# Side-chain replacements in a nanobody against a Candida Pop8-like protein

Target sequence: MNNYTNYYLFEQSFPDPSIHQDETKLLEYDNNIDIDMITWKSIILLSLNKLYGLIGESSPFDLLTKIDSKTILIRIHKDDFFKFNNSLMSWTFNLNMYYPIDVGCYVKVINLGEFVGLSI

Starting nanobody sequence: QVQLQESGGGLVQPGGSLRLSCAASGLTRIAIPMSWYRQAPGKERELVATTIVGEDEPQYADSVKGRFTISRDNAKNTVSLQMNSLKPEDTAVYYCNLLILRRGELIHYWGQGTQVTVSS

Co-folded model of the target and the binder:
Amino acid sequence: MNNYTNYYLFEQSFPDPSIHQDETKLLEYDNNIDIDMITWKSIILLSLNKLYGLIGESSPFDLLTKIDSKTILIRIHKDDFFKFNNSLMSWTFNLNMYYPIDVGCYVKVINLGEFVGLSI
Amino acid sequence: QVQLQESGGGLVQPGGSLRLSCAASGLTRIAIPMSWYRQAPGKERELVATTIVGEDEPQYADSVKGRFTISRDNAKNTVSLQMNSLKPEDTAVYYCNLLILRRGELIHYWGQGTQVTVSS
């Protein structure tokens, strides 16, 4: 068996596009927020619990490394991906749960797919 | 911007060894996977080995498992492929590949390739 898992990037993002025009809040966000591994785990587990309860919360995943202050690389079993994607897409939360900034946010999922090169 | 230069190819007898190296310049973001591909005459490019930041265990094509070892050095922005017990069917042009995340977009960078020829 080759691989039962796929790789994804989870990127903290904003559901309200007008926040991109609030220069003061974006600067505060960009300069002050560095989401740590414990916070990423909390966000993921809360989102799974909210949509799927304790059974969702028991879904295994591996947080591999931070790519930048707002993006993490994660490994998930292929059969479980839809639970994570659905849970994160359906949940917006205020970042003030974790940091002293009042902004609504969600986690955007980026699928890395297979590492087969593109034909050109 | 980002440029990849492969080295270490050449002519070798069956059962011999070669070490390929790929040096990246202009890299401002961590490459999530670093990979080696190969293309034999008349065949499509195929994945040989890949290593993902934050993972201990690389992935290999079945045809090279146990013979090839991929490694990366993030401080030097290099990826290497140690090729042992080489066979005539390993003859190909070998390419390194990096995948970078930039503002929610996955971007592939390719080297120009280095020739490996296994022949008596």

The target was the Ribonucleases P/MRP subunit Pop8-like domain-containing protein from Candida, possibly a single domain of it. The site lay mainly on its strands, where Y7 and the aliphatic L9, L64, I67, L73, I110 and L112 formed a hydrophobic surface, with the charged D68 and R75 nearby. All structures and binding outcomes were predicted by computer, and none was measured.

Each variant was made from the baseline, the best design up to that point, and compared with it. Numbering ran sequentially along each chain and followed no antibody scheme.

## The CDR loops over the strands

The first variant combined I to L at position 32, Q to R at 59 and G to M at 104. I32 had rested on target L9 and L73, Q59 had hydrogen-bonded to target Y7, and G104 had grazed target E11 and I110. Predicted affinity fell. No reliable pose emerged, so the cause remained open.

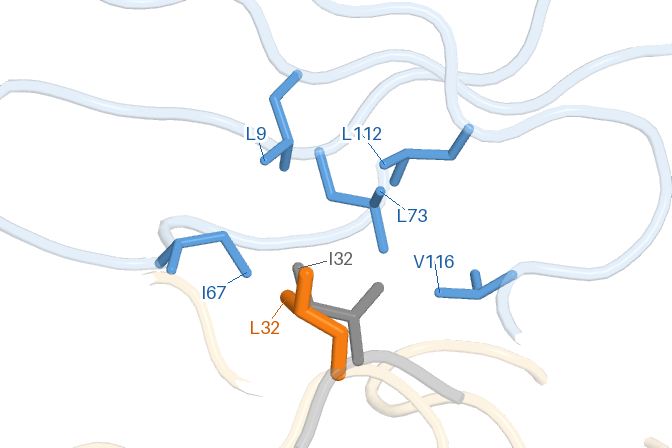
I to L at position 32 near target L9, I67 and L73, with the old side chain gray, the new one orange and target residues blue. Dashes in these pictures mark polar contacts in a single prediction; the text counts only contacts that most of the models share.

Next came I to D at position 52 and L to R at 106, where the old side chains had lain against target Y7 and target I110 and L112, respectively. This variant was expected to be a weaker binder. Its placement was uncertain, but both replacements put charge on hydrophobic contacts, a plausible cost.

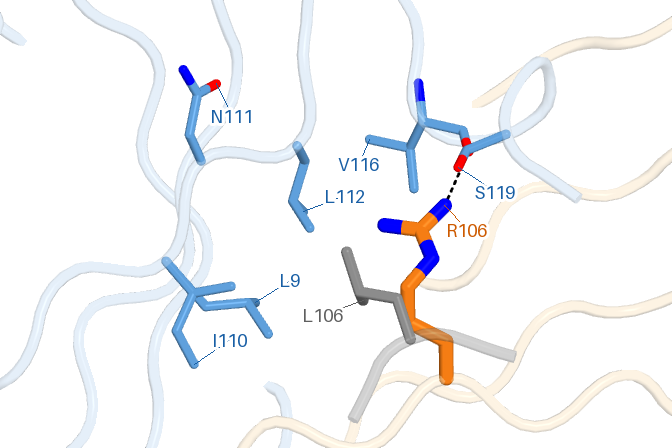
L to R at position 106, near target I110 and L112.

V to N at position 53 was paired with L to F at 101. V53 had touched target T65, and L101 target L9. Predicted affinity dropped, and without a dependable structure neither replacement could be singled out.

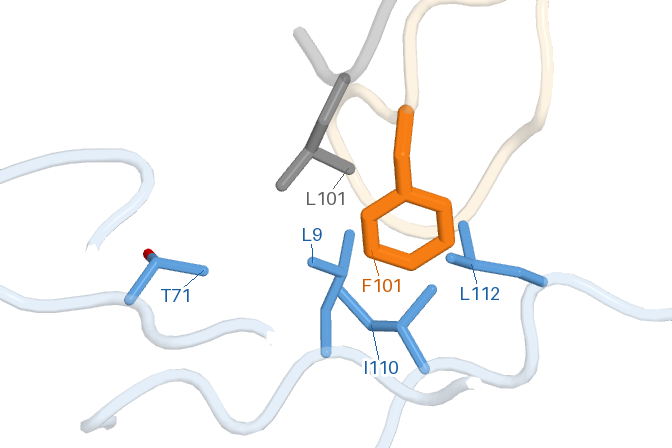
L to F at position 101, overlaid on the baseline pose near target L9, T71 and I110.

R to F at position 29 and V to A at 53 altered the residues that had formed a salt bridge with target D68 and contacted target T65. The result was a weaker predicted binder, with no trustworthy pose to explain it. The starting design remained the baseline.

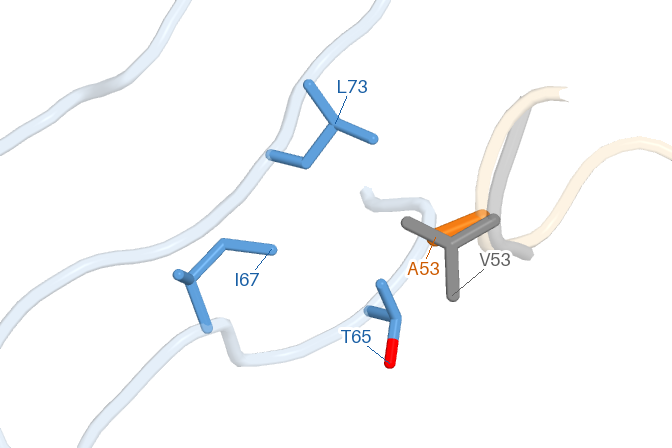
V to A at position 53, near target T65, I67 and L73.

The following variant carried P to R at position 33, L to F at 99 and L to Y at 101. P33 had made no stable contact, L99 had skimmed target L112, and L101 had sat on target L9. Predicted affinity rose, and all three replacements were kept. F99 lay against target L112 and F115, while Y101 reached target L9, E11, T71 and I110 and hydrogen-bonded to E11. R33 found no steady partner, and as the pose shifted, Q59 lost its bond to target Y7. The larger aromatic rings probably covered the surface more fully, although no replacement was tested alone.

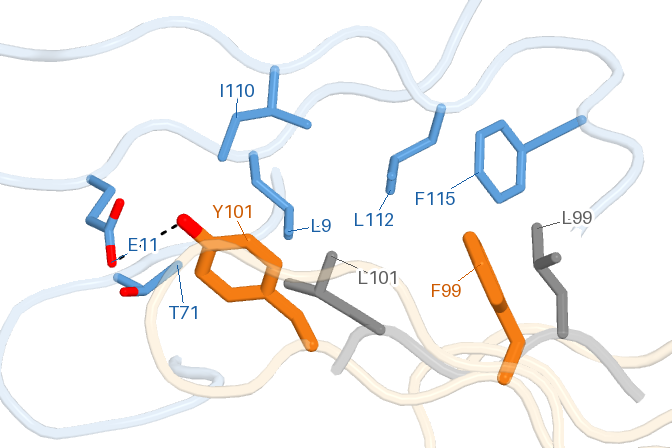
L to Y at position 101 and L to F at 99, with target L9, E11, L112 and F115.

## CDR2 and the surrounding contacts

V to E at position 53 was combined with H to W at 108. V53 had contacted target T65, and binder H108 had leaned on target F115 and G117. Predicted affinity fell, leaving no reliable pose. A carboxylate beside a largely apolar patch, or the bulk of tryptophan, may have been responsible.

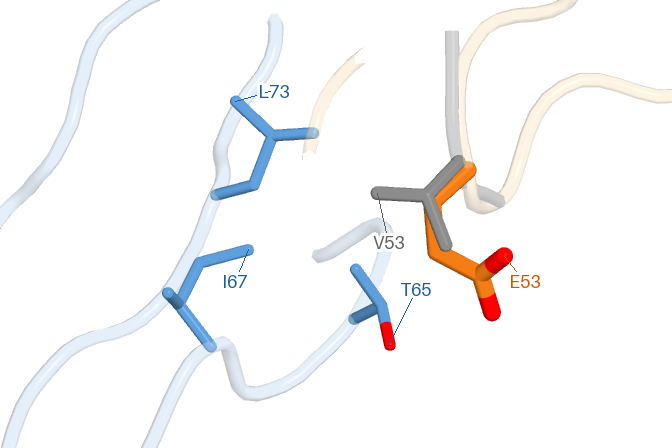
V to E at position 53, near target T65, I67 and L73.

G to Y at position 54 came with Q to S at 59. G54 had just reached target L64, while Q59 by then lacked a stable contact. The variant was expected to be a much weaker binder. It could not be placed with confidence, but the loop may have needed glycine's small size or backbone freedom.

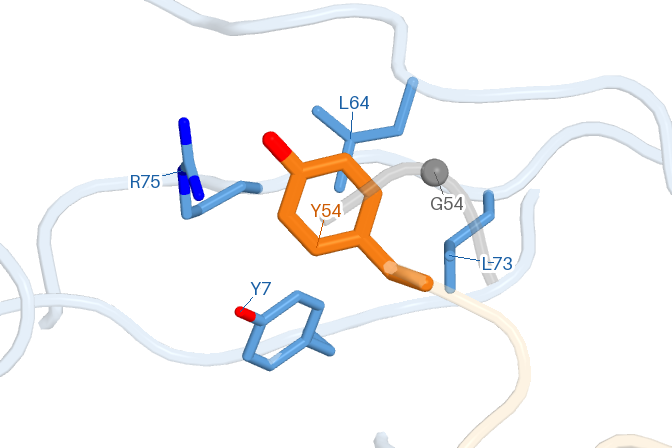
G to Y at position 54, near target Y7, L64 and R75.

I to M at position 32 and F to V at 99 changed the side chains covering target L9 and L73 and target L112 and F115, respectively. Predicted affinity fell sharply. The geometry was unresolved, though valine probably covered less than the ring had, and flexible methionine may have fitted less snugly than isoleucine.

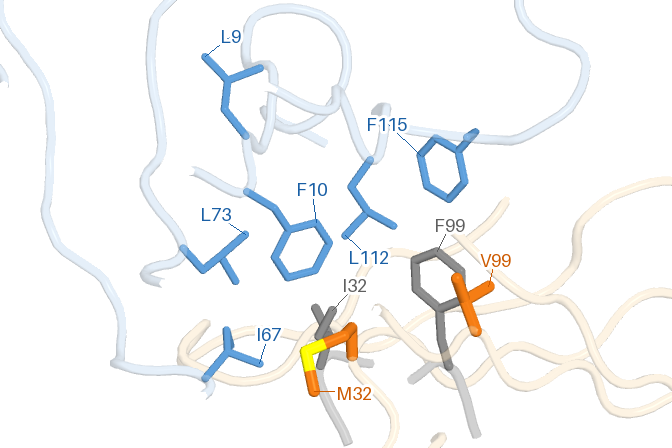
I to M at position 32 and F to V at 99, with target L9, L73, L112 and F115.

Another variant joined G to P at position 54, Y to L at 101 and L to M at 106. G54 had brushed target L64, Y101 had spanned target L9, E11, T71 and I110, and L106 had met target I110 and L112. A large fall in predicted affinity followed, with no credible pose. Leucine could not reproduce the hydrogen bond to target E11, and proline restricted the backbone where glycine had left it free; either could have contributed.

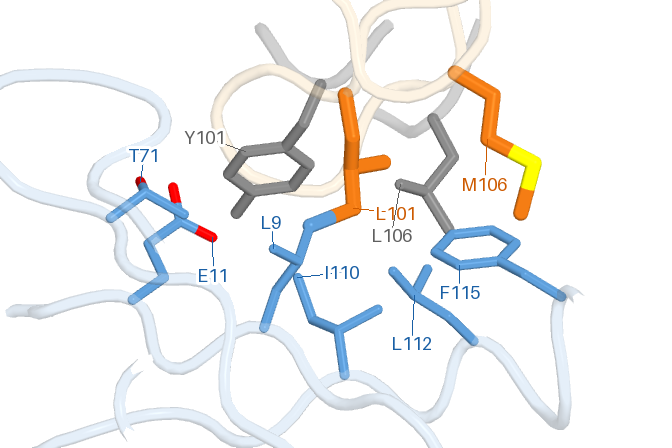
Y to L at position 101 and L to M at 106, with target L9, E11, I110 and L112.

R to K at position 29 accompanied I to Y at 52. R29 had been salt-bridged to target D68, and I52 had rested against target Y7. This was expected to be a far weaker binder, and its contacts could not be assigned. Because lysine preserved the charge, crowding by the new tyrosine seemed the likelier cause.

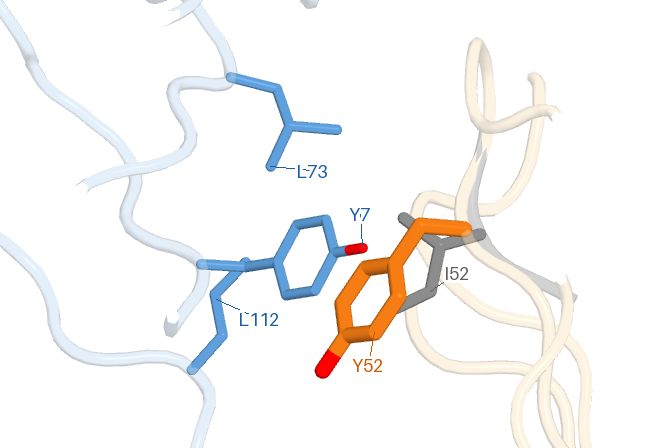
I to Y at position 52, near target Y7, L73 and L112.

V to A at position 53 was then combined with E to D at 55. V53 had touched target T65; E55 had lain against target Y7 and L64, hydrogen-bonding to Y7 and forming a salt bridge with target R75. Predicted affinity rose, and the pair entered the baseline. D55 retained both polar interactions, while A53 only brushed target L64, T65 and L73. The shorter acid may have held its partners with less flexibility to lose. Since A53 had also appeared in a weaker predicted binder, its own contribution was unclear.

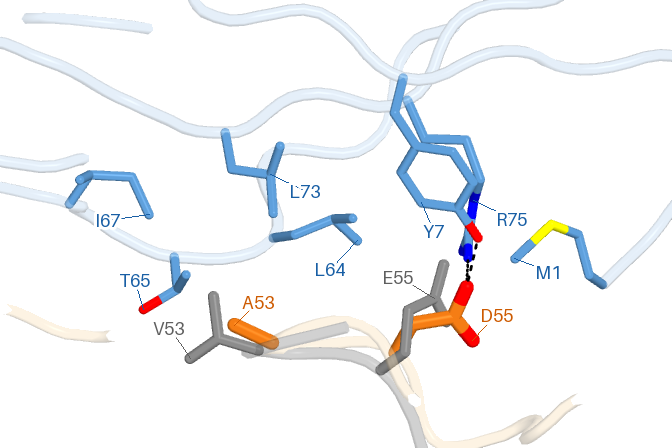
E to D at position 55 and V to A at 53, with target Y7, L64, T65 and R75.

## CDR1 and the interface margins

R to F at position 29 was tried with I to V at 100. R29 had paired with target D68, whereas I100 had no steady contact. The variant was expected to be a stronger binder and became the baseline. F29 merely grazed target I67, and V100 gained no partner. These contacts did not explain the gain, but they showed that the salt bridge was dispensable in this background.

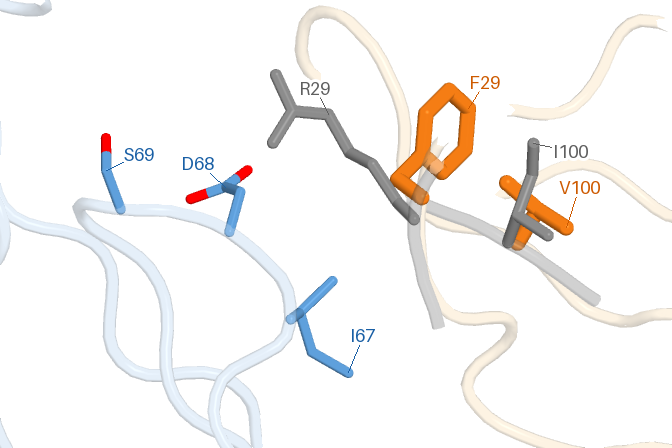
R to F at position 29 and I to V at 100, with target I67, D68 and S69.

I to K at position 32 was coupled with D to E at 55. I32 had nestled among target L9, L73 and L112, and D55 had engaged target Y7 and R75. Predicted affinity fell steeply, and no dependable pose was found. Earlier baselines had accommodated E55, so burying a lysine among leucines was probably the main penalty.

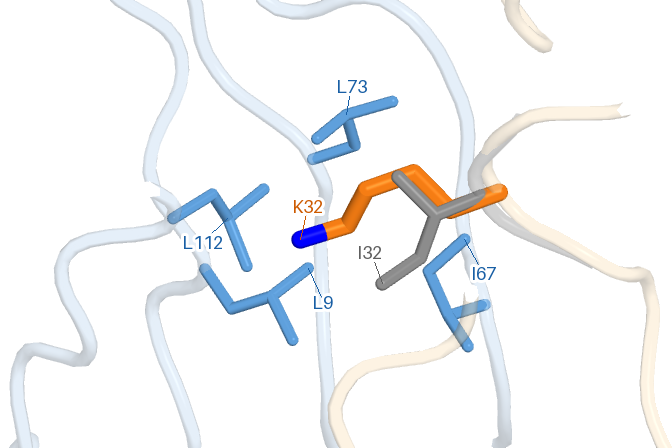
I to K at position 32, overlaid on the baseline pose near target L9, L73 and L112.

Within CDR1, I to T at position 30, I to V at 32 and R to Y at 33 were made together. I30 had skimmed target T65, K66 and I67, I32 had occupied the target's leucine patch, and R33 had come to rest on target F115. The outcome was a weaker predicted binder. T30 contacted target I67, V32 touched target L9, I67 and L73, and Y33 met target L112 and F115. Valine's loss of target L112 may have mattered, but the contacts gave no clear explanation.

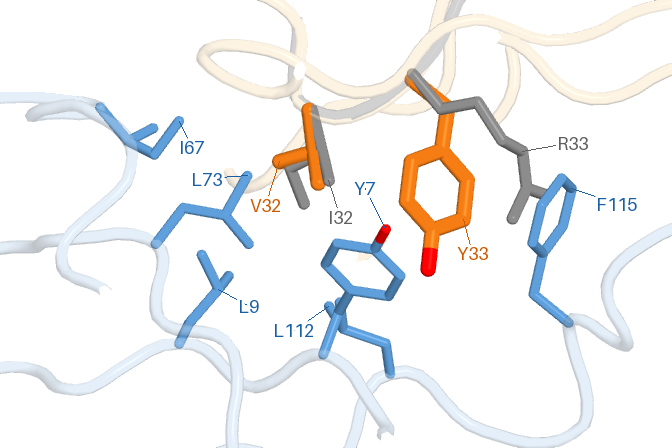
I to V at position 32 and R to Y at 33, with target L9, I67, L73, L112 and F115.

R to P at position 33 was paired with D to T at 55. R33 had touched target F115, and D55 had bonded to target Y7 and R75. Predicted affinity dropped greatly. P33 made no stable contact, and T55 touched only target L64. Binder E57 took up a salt bridge with target R75 and I32 reached target I67, but these gains apparently did not offset the lost interactions.

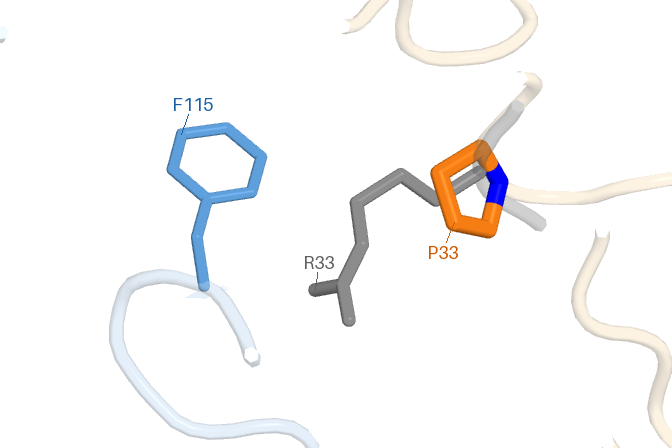
R to P at position 33, near target F115.

E to R at position 105 and H to D at 108 changed two CDR3 residues that had no steady target contact in the baseline. Predicted affinity rose, and both were retained. Neither new residue contacted the target consistently, so an effect on loop shape or electrostatics was only conjecture.

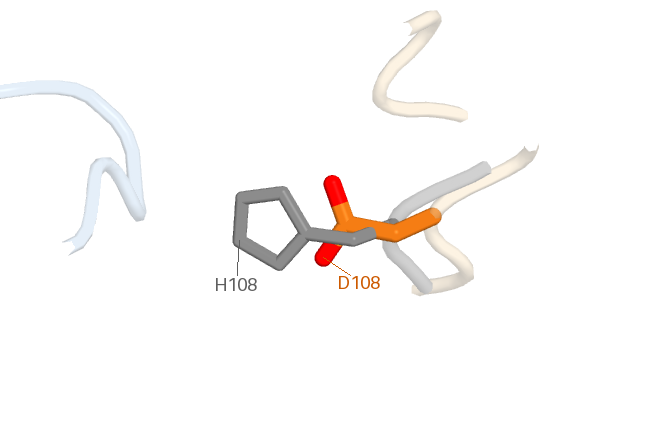
H to D at position 108, with no target residue close enough to be drawn.

## The assembled interface

This last variant was the best overall and was expected to be a far stronger binder than the starting nanobody. It carried F29, R33, A53, D55, F99, V100, Y101, R105 and D108.

Final nanobody sequence: QVQLQESGGGLVQPGGSLRLSCAASGLTFIAIRMSWYRQAPGKERELVATTIAGDDEPQYADSVKGRFTISRDNAKNTVSLQMNSLKPEDTAVYYCNLFVYRRGRLIDYWGQGTQVTVSS

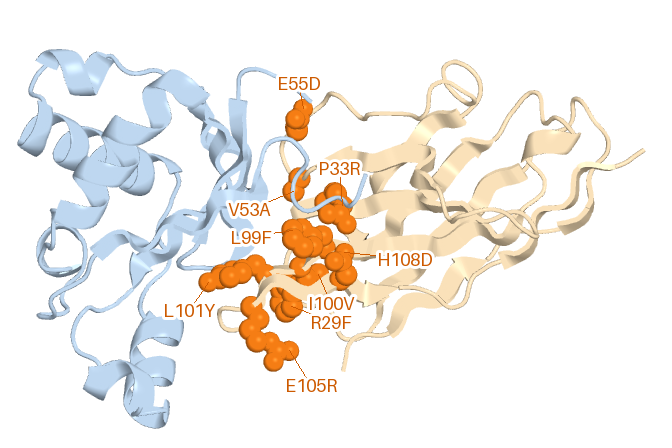
The final complex, with the target pale blue, the binder pale orange and side chains that differ from the start as orange spheres.

The final interface was modelled with confidence. On the strands, the predictions favored branched aliphatic side chains: I32 on target L9, L73 and L112, I52 on target Y7, and L106 on target L112. They also favored two polar anchors, a short acid at 55 for target Y7 and R75, and a tyrosine at 101 that combined broad packing with a hydrogen bond to target E11.

Along the target's terminal loop, they favored an aromatic F99 against V116 and G117, and a long R33 that hydrogen-bonded to the V116 backbone and touched L118. Binder L47 and T50 also covered target L118, and Q59 met target M1.

The predictions disfavored variants that put charge at 32, 52 or 106, replaced G54, shrank the rings at 99 or 101, or removed the acid at 55. Because replacements always came in combination, each of these preferences remained an inference.